Designing a minibinder against a DUF5004 protein from Formosa

The surface our binder covers is a stretch of beta strands and their connecting loops, where hydrophobic side chains lie among several glutamates. It belongs to a DUF5004 domain-containing protein from Formosa.

Here is the target: MKKLVIICLVILFWACNQTKKDTLNVKASPERTIADGEHMDWVIGSWQRLNEEAGKETFENWKKTNPTTYTGIGFTLQNGDTIQQELIQLMKAKDSWNLKVKTPNEIDWTTFKGIDYSTTHFSCENTEIEFPNQIKYWINLDTLHAMVSGSGMEIPFKFKKLK

And here is the starting binder, 82 residues long: MTAEEILEELKAKYRRGEDLTEEEISFYLRALREHGEEEVRSLLRQLARLLKKDPKKKPKMKEFFVRLYSERGFTGFRLKPE

Predicted complex (target, then binder):
């Protein structure tokens, strides 16, 4: 009995896209770390990972659930089965936007604290994790990019928007 | 070969200032394909700790990490600490 419970909405990732670490926002400006009035609407959509190994398909689906919260679901299909799934929240807190992640079986969320963001990108970190301890998302036209990094390693992701 | 034996070889090479060759990477990737997910995750976590000591060194060990992580489908956001 498989549950394409996924129903819901997307997403997971695989390796390999080398983009500049910061693609943007190199200035360590304080006003860039918290921007009331800025939003992450650029992440909304159904996304499919490009350049994935044969036999696997990875998706991320993102929606805005209220003005301060975006919810995402990542999942990977192989042979008609969901082989990985992650629940994701991007939430405005008092002093930053934070990315929270867990698998469906975990009780507690793991939080990456936002460190830089704008209307086209978001970067966050969790210094208690060896890899990844930094996650970045950014948009370029209809392509959503992500990168996970830590301990001197990087794994890039590239997603096309679905209809 | 076990994941623990591979990890000990990696630690030993690291201590000697040695990196991996492409042949060694291919050999270790093949050896690890039959190992369980948690065993491989434990190896990856410990290798990440080792590589953290000097993030600019050992490009082949980093390549091994990335290829193993990607090949085994660890596509989530983290190797949770234990």
């Amino acid at each position: 009995m498989k549950k394409l419970v996924i129903i819901c909405l997307v997403i997971l990732f695989w390796a390999c896209n080398q983009t500049k670490k910061d693609t943007l926002n190199v200035k360590a400006s304080p006003e860039r770390t918290i921007a009331d009035g800025e939003h992450m609407d650029w992440v909304i959509g159904s996304w499919q990972r490009l350049n994935e190994e044969a036999g696997k398909e990875t998706f991320e689906n993102w929606k805005k659930t209220n003005p301060t919260t975006y919810t995402g679901i990542g999942f990977t299909l192989q042979n008609g089965d969901t082989i990985q799934q992650e629940l994701i929240q991007l939430m405005k807190a008092k002093d930053s936007w934070n990315l929270k992640v867990k698998t469906p079986n975990e009780i507690d969320w793991t939080t990456f604290k936002g460190i830089d963001y704008s209307t086209t990108h978001f970067s966050c970190e969790n210094t208690e994790i060896e890899f990844p301890n930094q996650i970045k998302y950014w948009i370029n036209l209809d392509t959503l990019h992500a990168m996970v990094s830590g301990s001197g390693m990087e794994i890039p992701f590239k997603f096309k928007k679905l209809k | 070969m076990t994941a623990e034996e591979i990890l000990e070889e990696l630690k030993a090479k690291y201590r000697r200032g040695e990196d991996l060759t492409e042949e060694e990477i291919s050999f270790y990737l093949r050896a690890l394909r039959e190992h369980g997910e948690e065993e491989v995750r434990s190896l990856l976590r410990q290798l990440a700790r080792l590589l953290k000591k000097d993030p600019k060194k050992k490009p082949k060990m980093k390549e091994f990490f990335v290829r193993l992580y990607s090949e085994r489908g660890f596509t989530g956001f983290r190797l949770k600490p234990e």

The binder meets this surface with its third and fourth helices and the loop that follows them. All structures and outcomes here come from computation, with nothing measured at the bench. Each design mutates the best binder so far, the incumbent, and is compared with it.

We begin with Pro55Gly, in a binder loop where the proline just grazes target Ser151 and Gly152. The ranking is essentially unchanged, so the incumbent stays. Glycine makes no lasting contact, and target Ser151 trades a hydrogen bond from binder Ala48 for contact with binder Lys52. The proline seems dispensable.

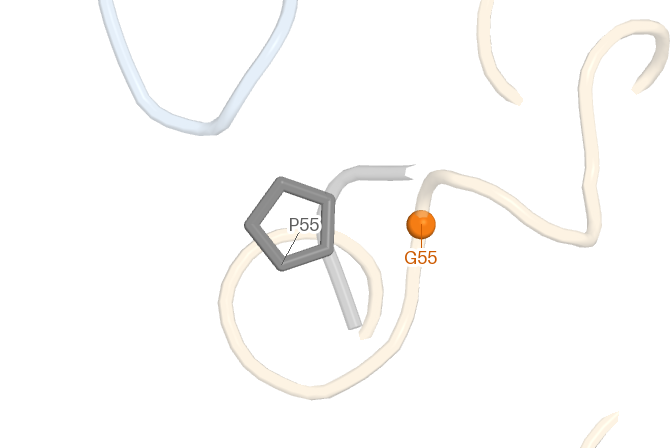
Pro55Gly, with the old binder laid onto the new pose and no target residue near enough to draw; close-ups show old side chains in gray, new ones in orange and target residues in blue. Throughout, dashed lines are the polar contacts of just the one model drawn; the text follows the consensus of the predictions, so the two can differ.

Next comes Lys80Arg, in the binder's terminal loop, where lysine forms a salt bridge with target Glu106. This design also ranks about level and is set aside. The binder shifts and arginine finds no steady partner, which suggests that the bridge is not essential.

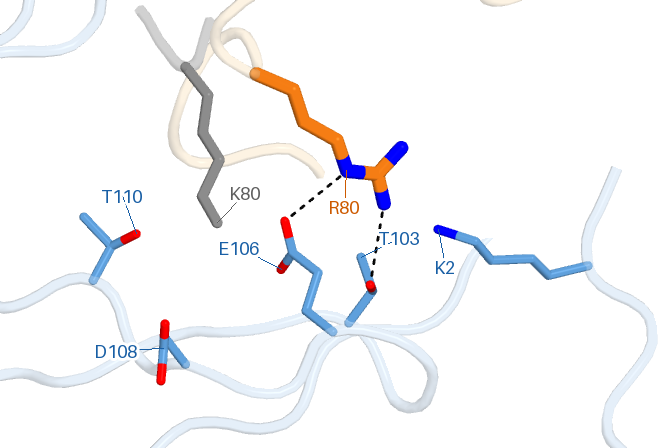
Lys80Arg, with target Thr103, Glu106, Asp108 and Thr110.

Pro55Trp returns to the proline beside target Ser151 and Gly152. It ranks far worse. Tryptophan hydrogen-bonds to the Ser151 backbone and lies against Gly152 and Met153, but the binder moves, its Ala48 losing Ser151 and its Leu51 losing Met153. Since glycine is tolerated, bulk is the likely problem.

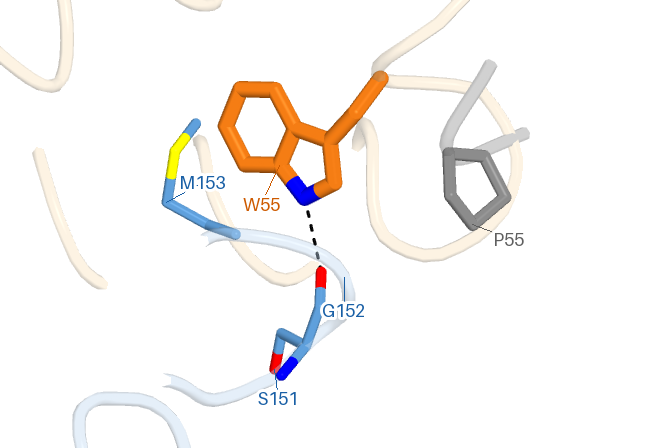
Pro55Trp, with the old binder laid onto the new pose, beside target Ser151, Gly152 and Met153.

In the fourth helix, Ser70Tyr replaces a serine that brushes target Glu53 and Ile155. The mutation is predicted to impair binding. Tyrosine rests on target Arg49 and hydrogen-bonds to the backbone of Asn51 and Glu53. Binder Gly76 gains a bond to target Glu86, while the binder's own Arg49 stops packing against target Glu130. These contacts do not clearly explain the decline.

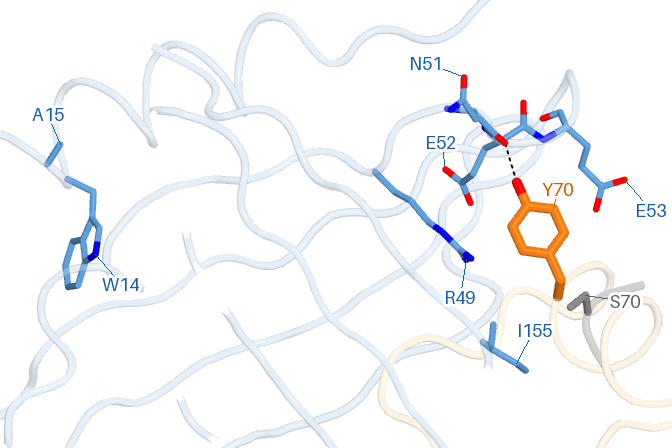
Ser70Tyr, with target Arg49, Asn51, Glu53 and Ile155.

Now take Val66Trp together with Arg78Gln. The valine, in the fourth helix, sits on target Met153 and Ile155; the arginine, in the terminal loop, pairs with target Glu86 and Glu106 and leans on Ile129. The pair ranks far worse, and the binder can no longer be placed reliably. Tryptophan may crowd a snug site, but we cannot separate that from the change at 78.

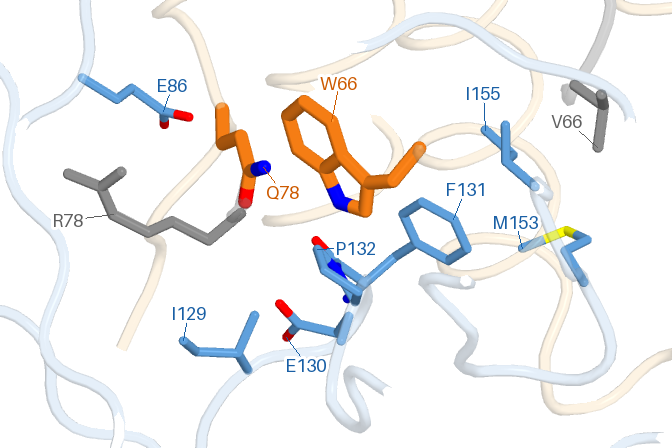
Val66Trp and Arg78Gln, laid onto the earlier pose, with target Glu86, Ile129, Met153 and Ile155.

Phe65Leu changes a fourth-helix ring that nestles against target Phe131 and Met153. Predicted binding suffers greatly, and no convincing arrangement of the complex emerges. Leucine is hydrophobic too, so the size and flat face of the ring probably matter.

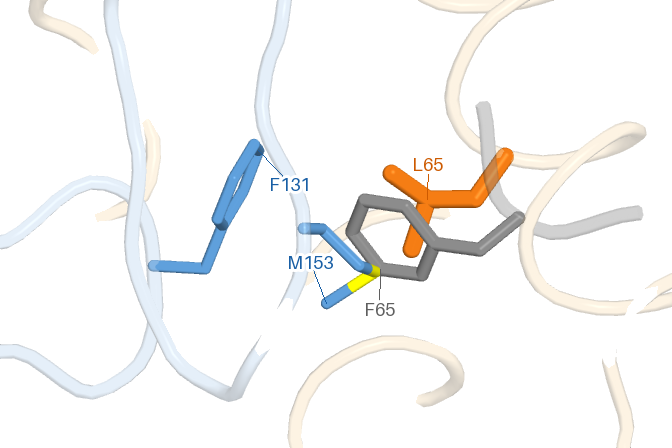
Phe65Leu, with target Phe131 and Met153.

Phe77Leu makes the same exchange in the terminal loop. Here phenylalanine contacts target Glu86, Ile88, Val101 and Ile135, and its backbone hydrogen-bonds to Glu86. The ranking hardly moves, and the incumbent remains. The binder repositions, leaving leucine only skimming Glu86. Despite its apparent fit, this ring seems replaceable.

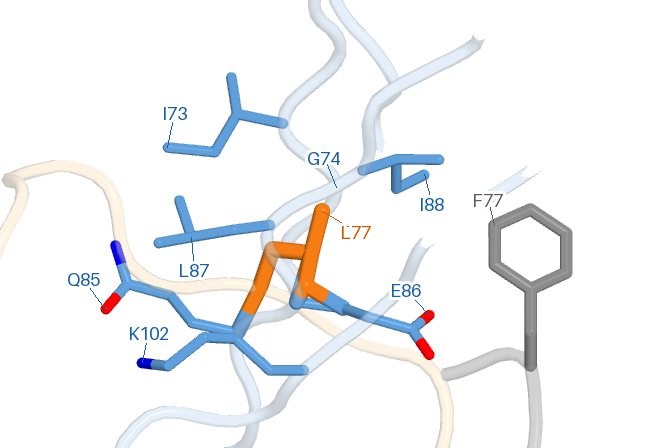
Phe77Leu, with the old binder laid onto the new pose, near target Gln85, Glu86 and Ile88.

On either side of that ring lie Gly76Ala and Arg78Leu. The glycine scarcely reaches target Glu86, while the arginine has its salt bridges to Glu86 and Glu106 and its contact with Ile129. This design ranks better and becomes the incumbent, so both mutations carry forward. Alanine packs against Glu86 and bonds to it through the backbone, and leucine settles on target Thr110, Phe112 and Pro132. Burying leucine may be worth more than the salt bridges, and alanine may steady the loop, but neither is tested alone.

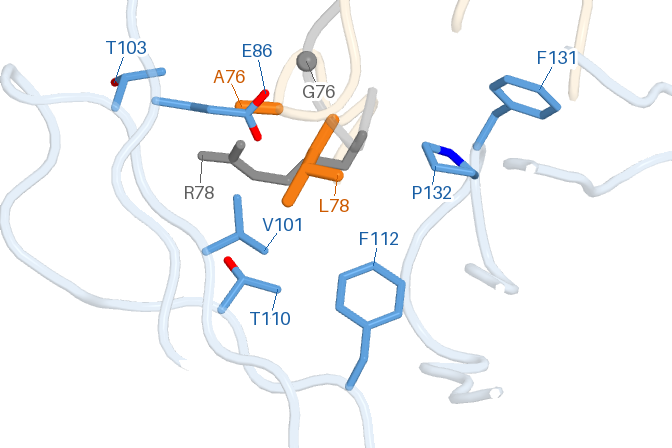
Gly76Ala and Arg78Leu, with target Glu86, Thr110, Phe112 and Pro132.

Ala48Glu and Glu71Phe alter the third and fourth helices, where the old residues make backbone hydrogen bonds with target Ser151 and Lys56, respectively. Together they are predicted to impair binding severely. Glu48 reaches target Phe131, Met153 and Ser151 but comes close to Glu130, while Phe71 lies on target Glu53 and Lys56. The binder shifts, and its Arg45, Arg49 and Leu79 all lose contacts with Glu130. Charge repulsion is plausible, though Phe71 may share the blame.

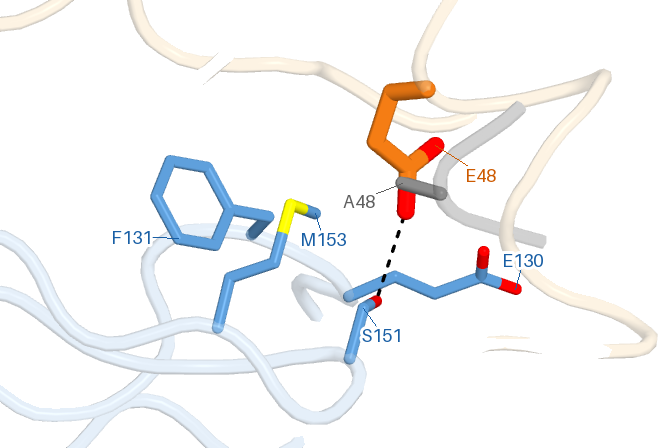
Ala48Glu, with target Glu130, Phe131, Ser151 and Met153.

With Tyr69Leu we come to a fourth-helix ring that spans target Phe131 and Ile155. The design ranks worse. Leucine keeps only Phe131, and binder Arg45 and Leu79 lose contacts with target Glu130. The shorter side chain apparently cannot cover the whole patch.

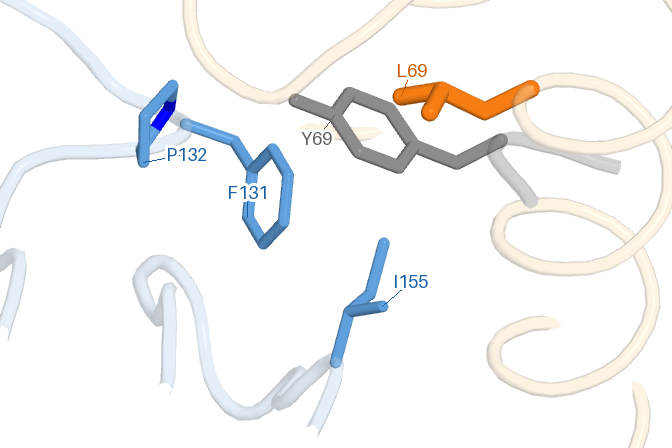
Tyr69Leu, with target Phe131, Pro132 and Ile155.

Phe65Arg revisits the ring against target Phe131 and Met153. It ranks far below the incumbent, with no dependable placement of the binder. A charge is presumably costly on this oily surface, and arginine, like leucine, lacks the aromatic ring.

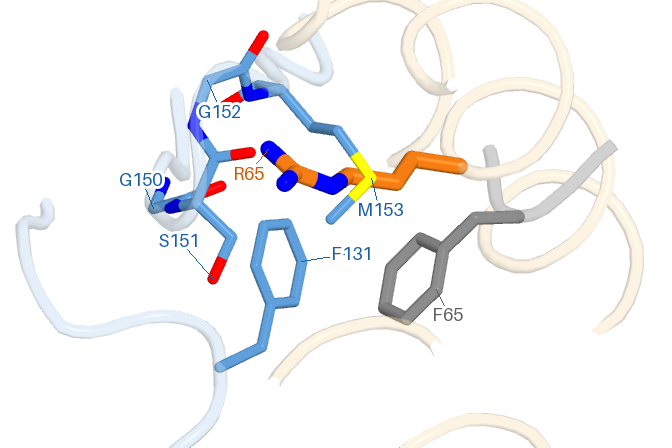
Phe65Arg, laid onto the earlier pose, with target Phe131, Gly152 and Met153.

In the third helix, Lys52Tyr replaces a lysine in glancing contact with target Ser151. Binding is predicted to weaken. Tyrosine packs against target Glu130, and contacts rearrange widely: binder Arg33, Glu37 and Tyr69 gain partners, while Arg45, Ala48 and Glu71 lose theirs. Removing a positive charge near Glu130 may be part of the cost.

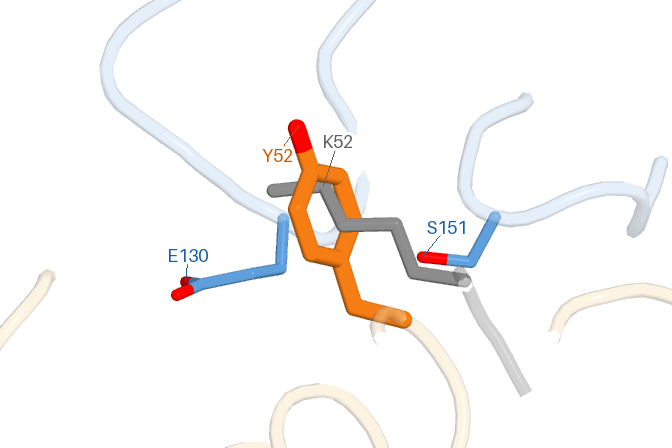
Lys52Tyr, with target Glu130 and Ser151.

Lys62Ala and Phe65Tyr both fall in the fourth helix, where lysine lies along target Gly152 and Met153, and phenylalanine against Phe131 and Met153. The result ranks far worse. Alanine retains only Met153, and tyrosine keeps both neighbors, but the binder moves and its Arg45 leaves target Glu130. Either a buried hydroxyl or the shortened side chain could be responsible.

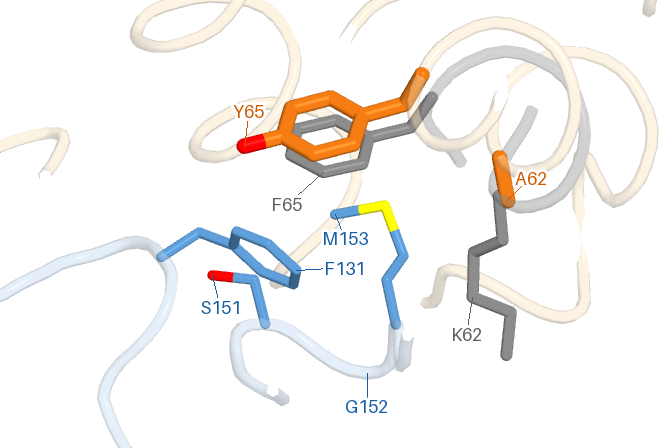
Lys62Ala and Phe65Tyr, with target Phe131, Gly152 and Met153.

Back in the terminal loop, Leu79Val changes a residue that packs against target Phe131 and makes backbone-to-backbone hydrogen bonds with Glu130 and Phe131. This one ranks worse. Valine merely brushes Ile129 and Phe131, and the bonds disappear. Leucine's reach probably helps hold the two backbones together.

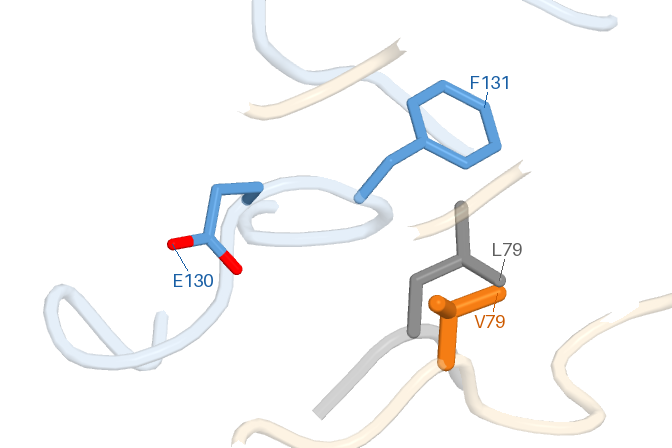
Leu79Val, with target Glu130 and Phe131.

Arg72Gln changes a fourth-helix residue with no persistent contact to the target. It is predicted to improve binding, and this design takes over as the incumbent. Glutamine only grazes target Thr76 and Gln84. Elsewhere, binder Lys52 gains a salt bridge with target Glu130, Phe65 reaches Ile155 and Tyr69 reaches Val148, although Ala48 loses its bond to Ser151. The benefit looks indirect, perhaps from a better-seated helix.

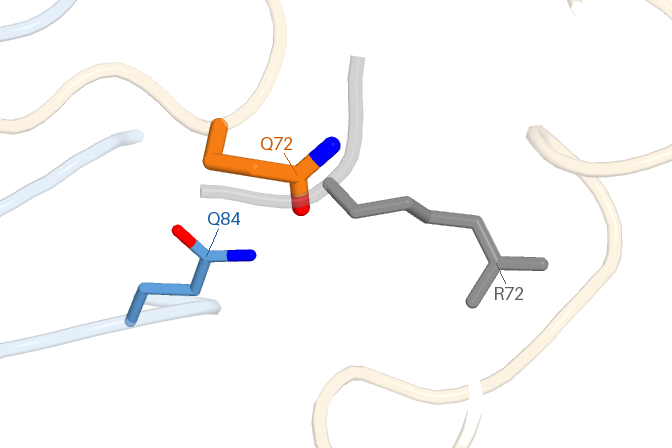
Arg72Gln, with target Gln84.

Leu79Glu again replaces the leucine that rests on target Phe131 and pairs with the backbone there and at Glu130. The ranking falls steeply. Glutamate makes only faint contact with Ile129 and Glu130, and the backbone bonds vanish. Binder Thr75 gains a bond to target Glu86, but Arg45, Phe65 and Ser70 each lose a contact. As with valine, the packing on Phe131 is gone, and a negative charge beside Glu130 probably adds to the penalty.

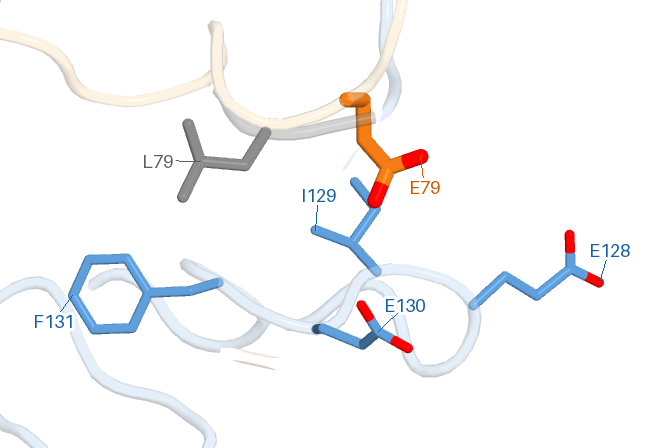
Leu79Glu, with target Glu128, Ile129, Glu130 and Phe131.

The best design overall therefore carries Arg72Gln, Gly76Ala and Arg78Leu. It ranks far better than the starting binder, and its interface is predicted with confidence.

Its sequence is: MTAEEILEELKAKYRRGEDLTEEEISFYLRALREHGEEEVRSLLRQLARLLKKDPKKKPKMKEFFVRLYSEQGFTAFLLKPE

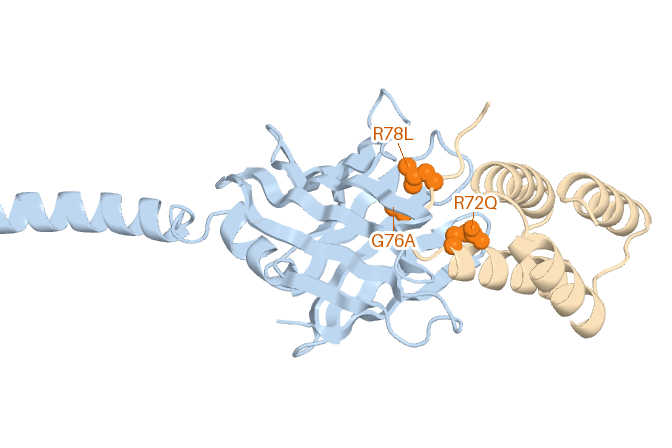
The final complex, with the target in pale blue, the binder in pale orange and the mutated side chains as orange spheres.

So what does this target want? The predictions favor hydrophobic cover for its Phe131, Met153 and Ile155, with phenylalanine at binder position 65 and tyrosine at 69, supported by Leu51 and Val66. In the terminal loop they favor leucine at 79, whose backbone pairs with target Glu130 and Phe131, and the combination of alanine at 76, on target Val101, with leucine at 78, among Val101, Thr110, Phe112 and Pro132. Binder Phe74 and Thr75 also lie across the strands in the final model, though neither is varied.

Around this core, the predictions favor positive side chains near target Glu130, supplied by binder Arg45, Arg49 and Lys52, and glutamine over arginine at 72. They leave some latitude at 77 and 80. They argue against large rings at 55 and 70, tyrosine at 52, shrinking the side chains at 65, 69 or 79, a charge at 65, and acidic residues beside target Glu130.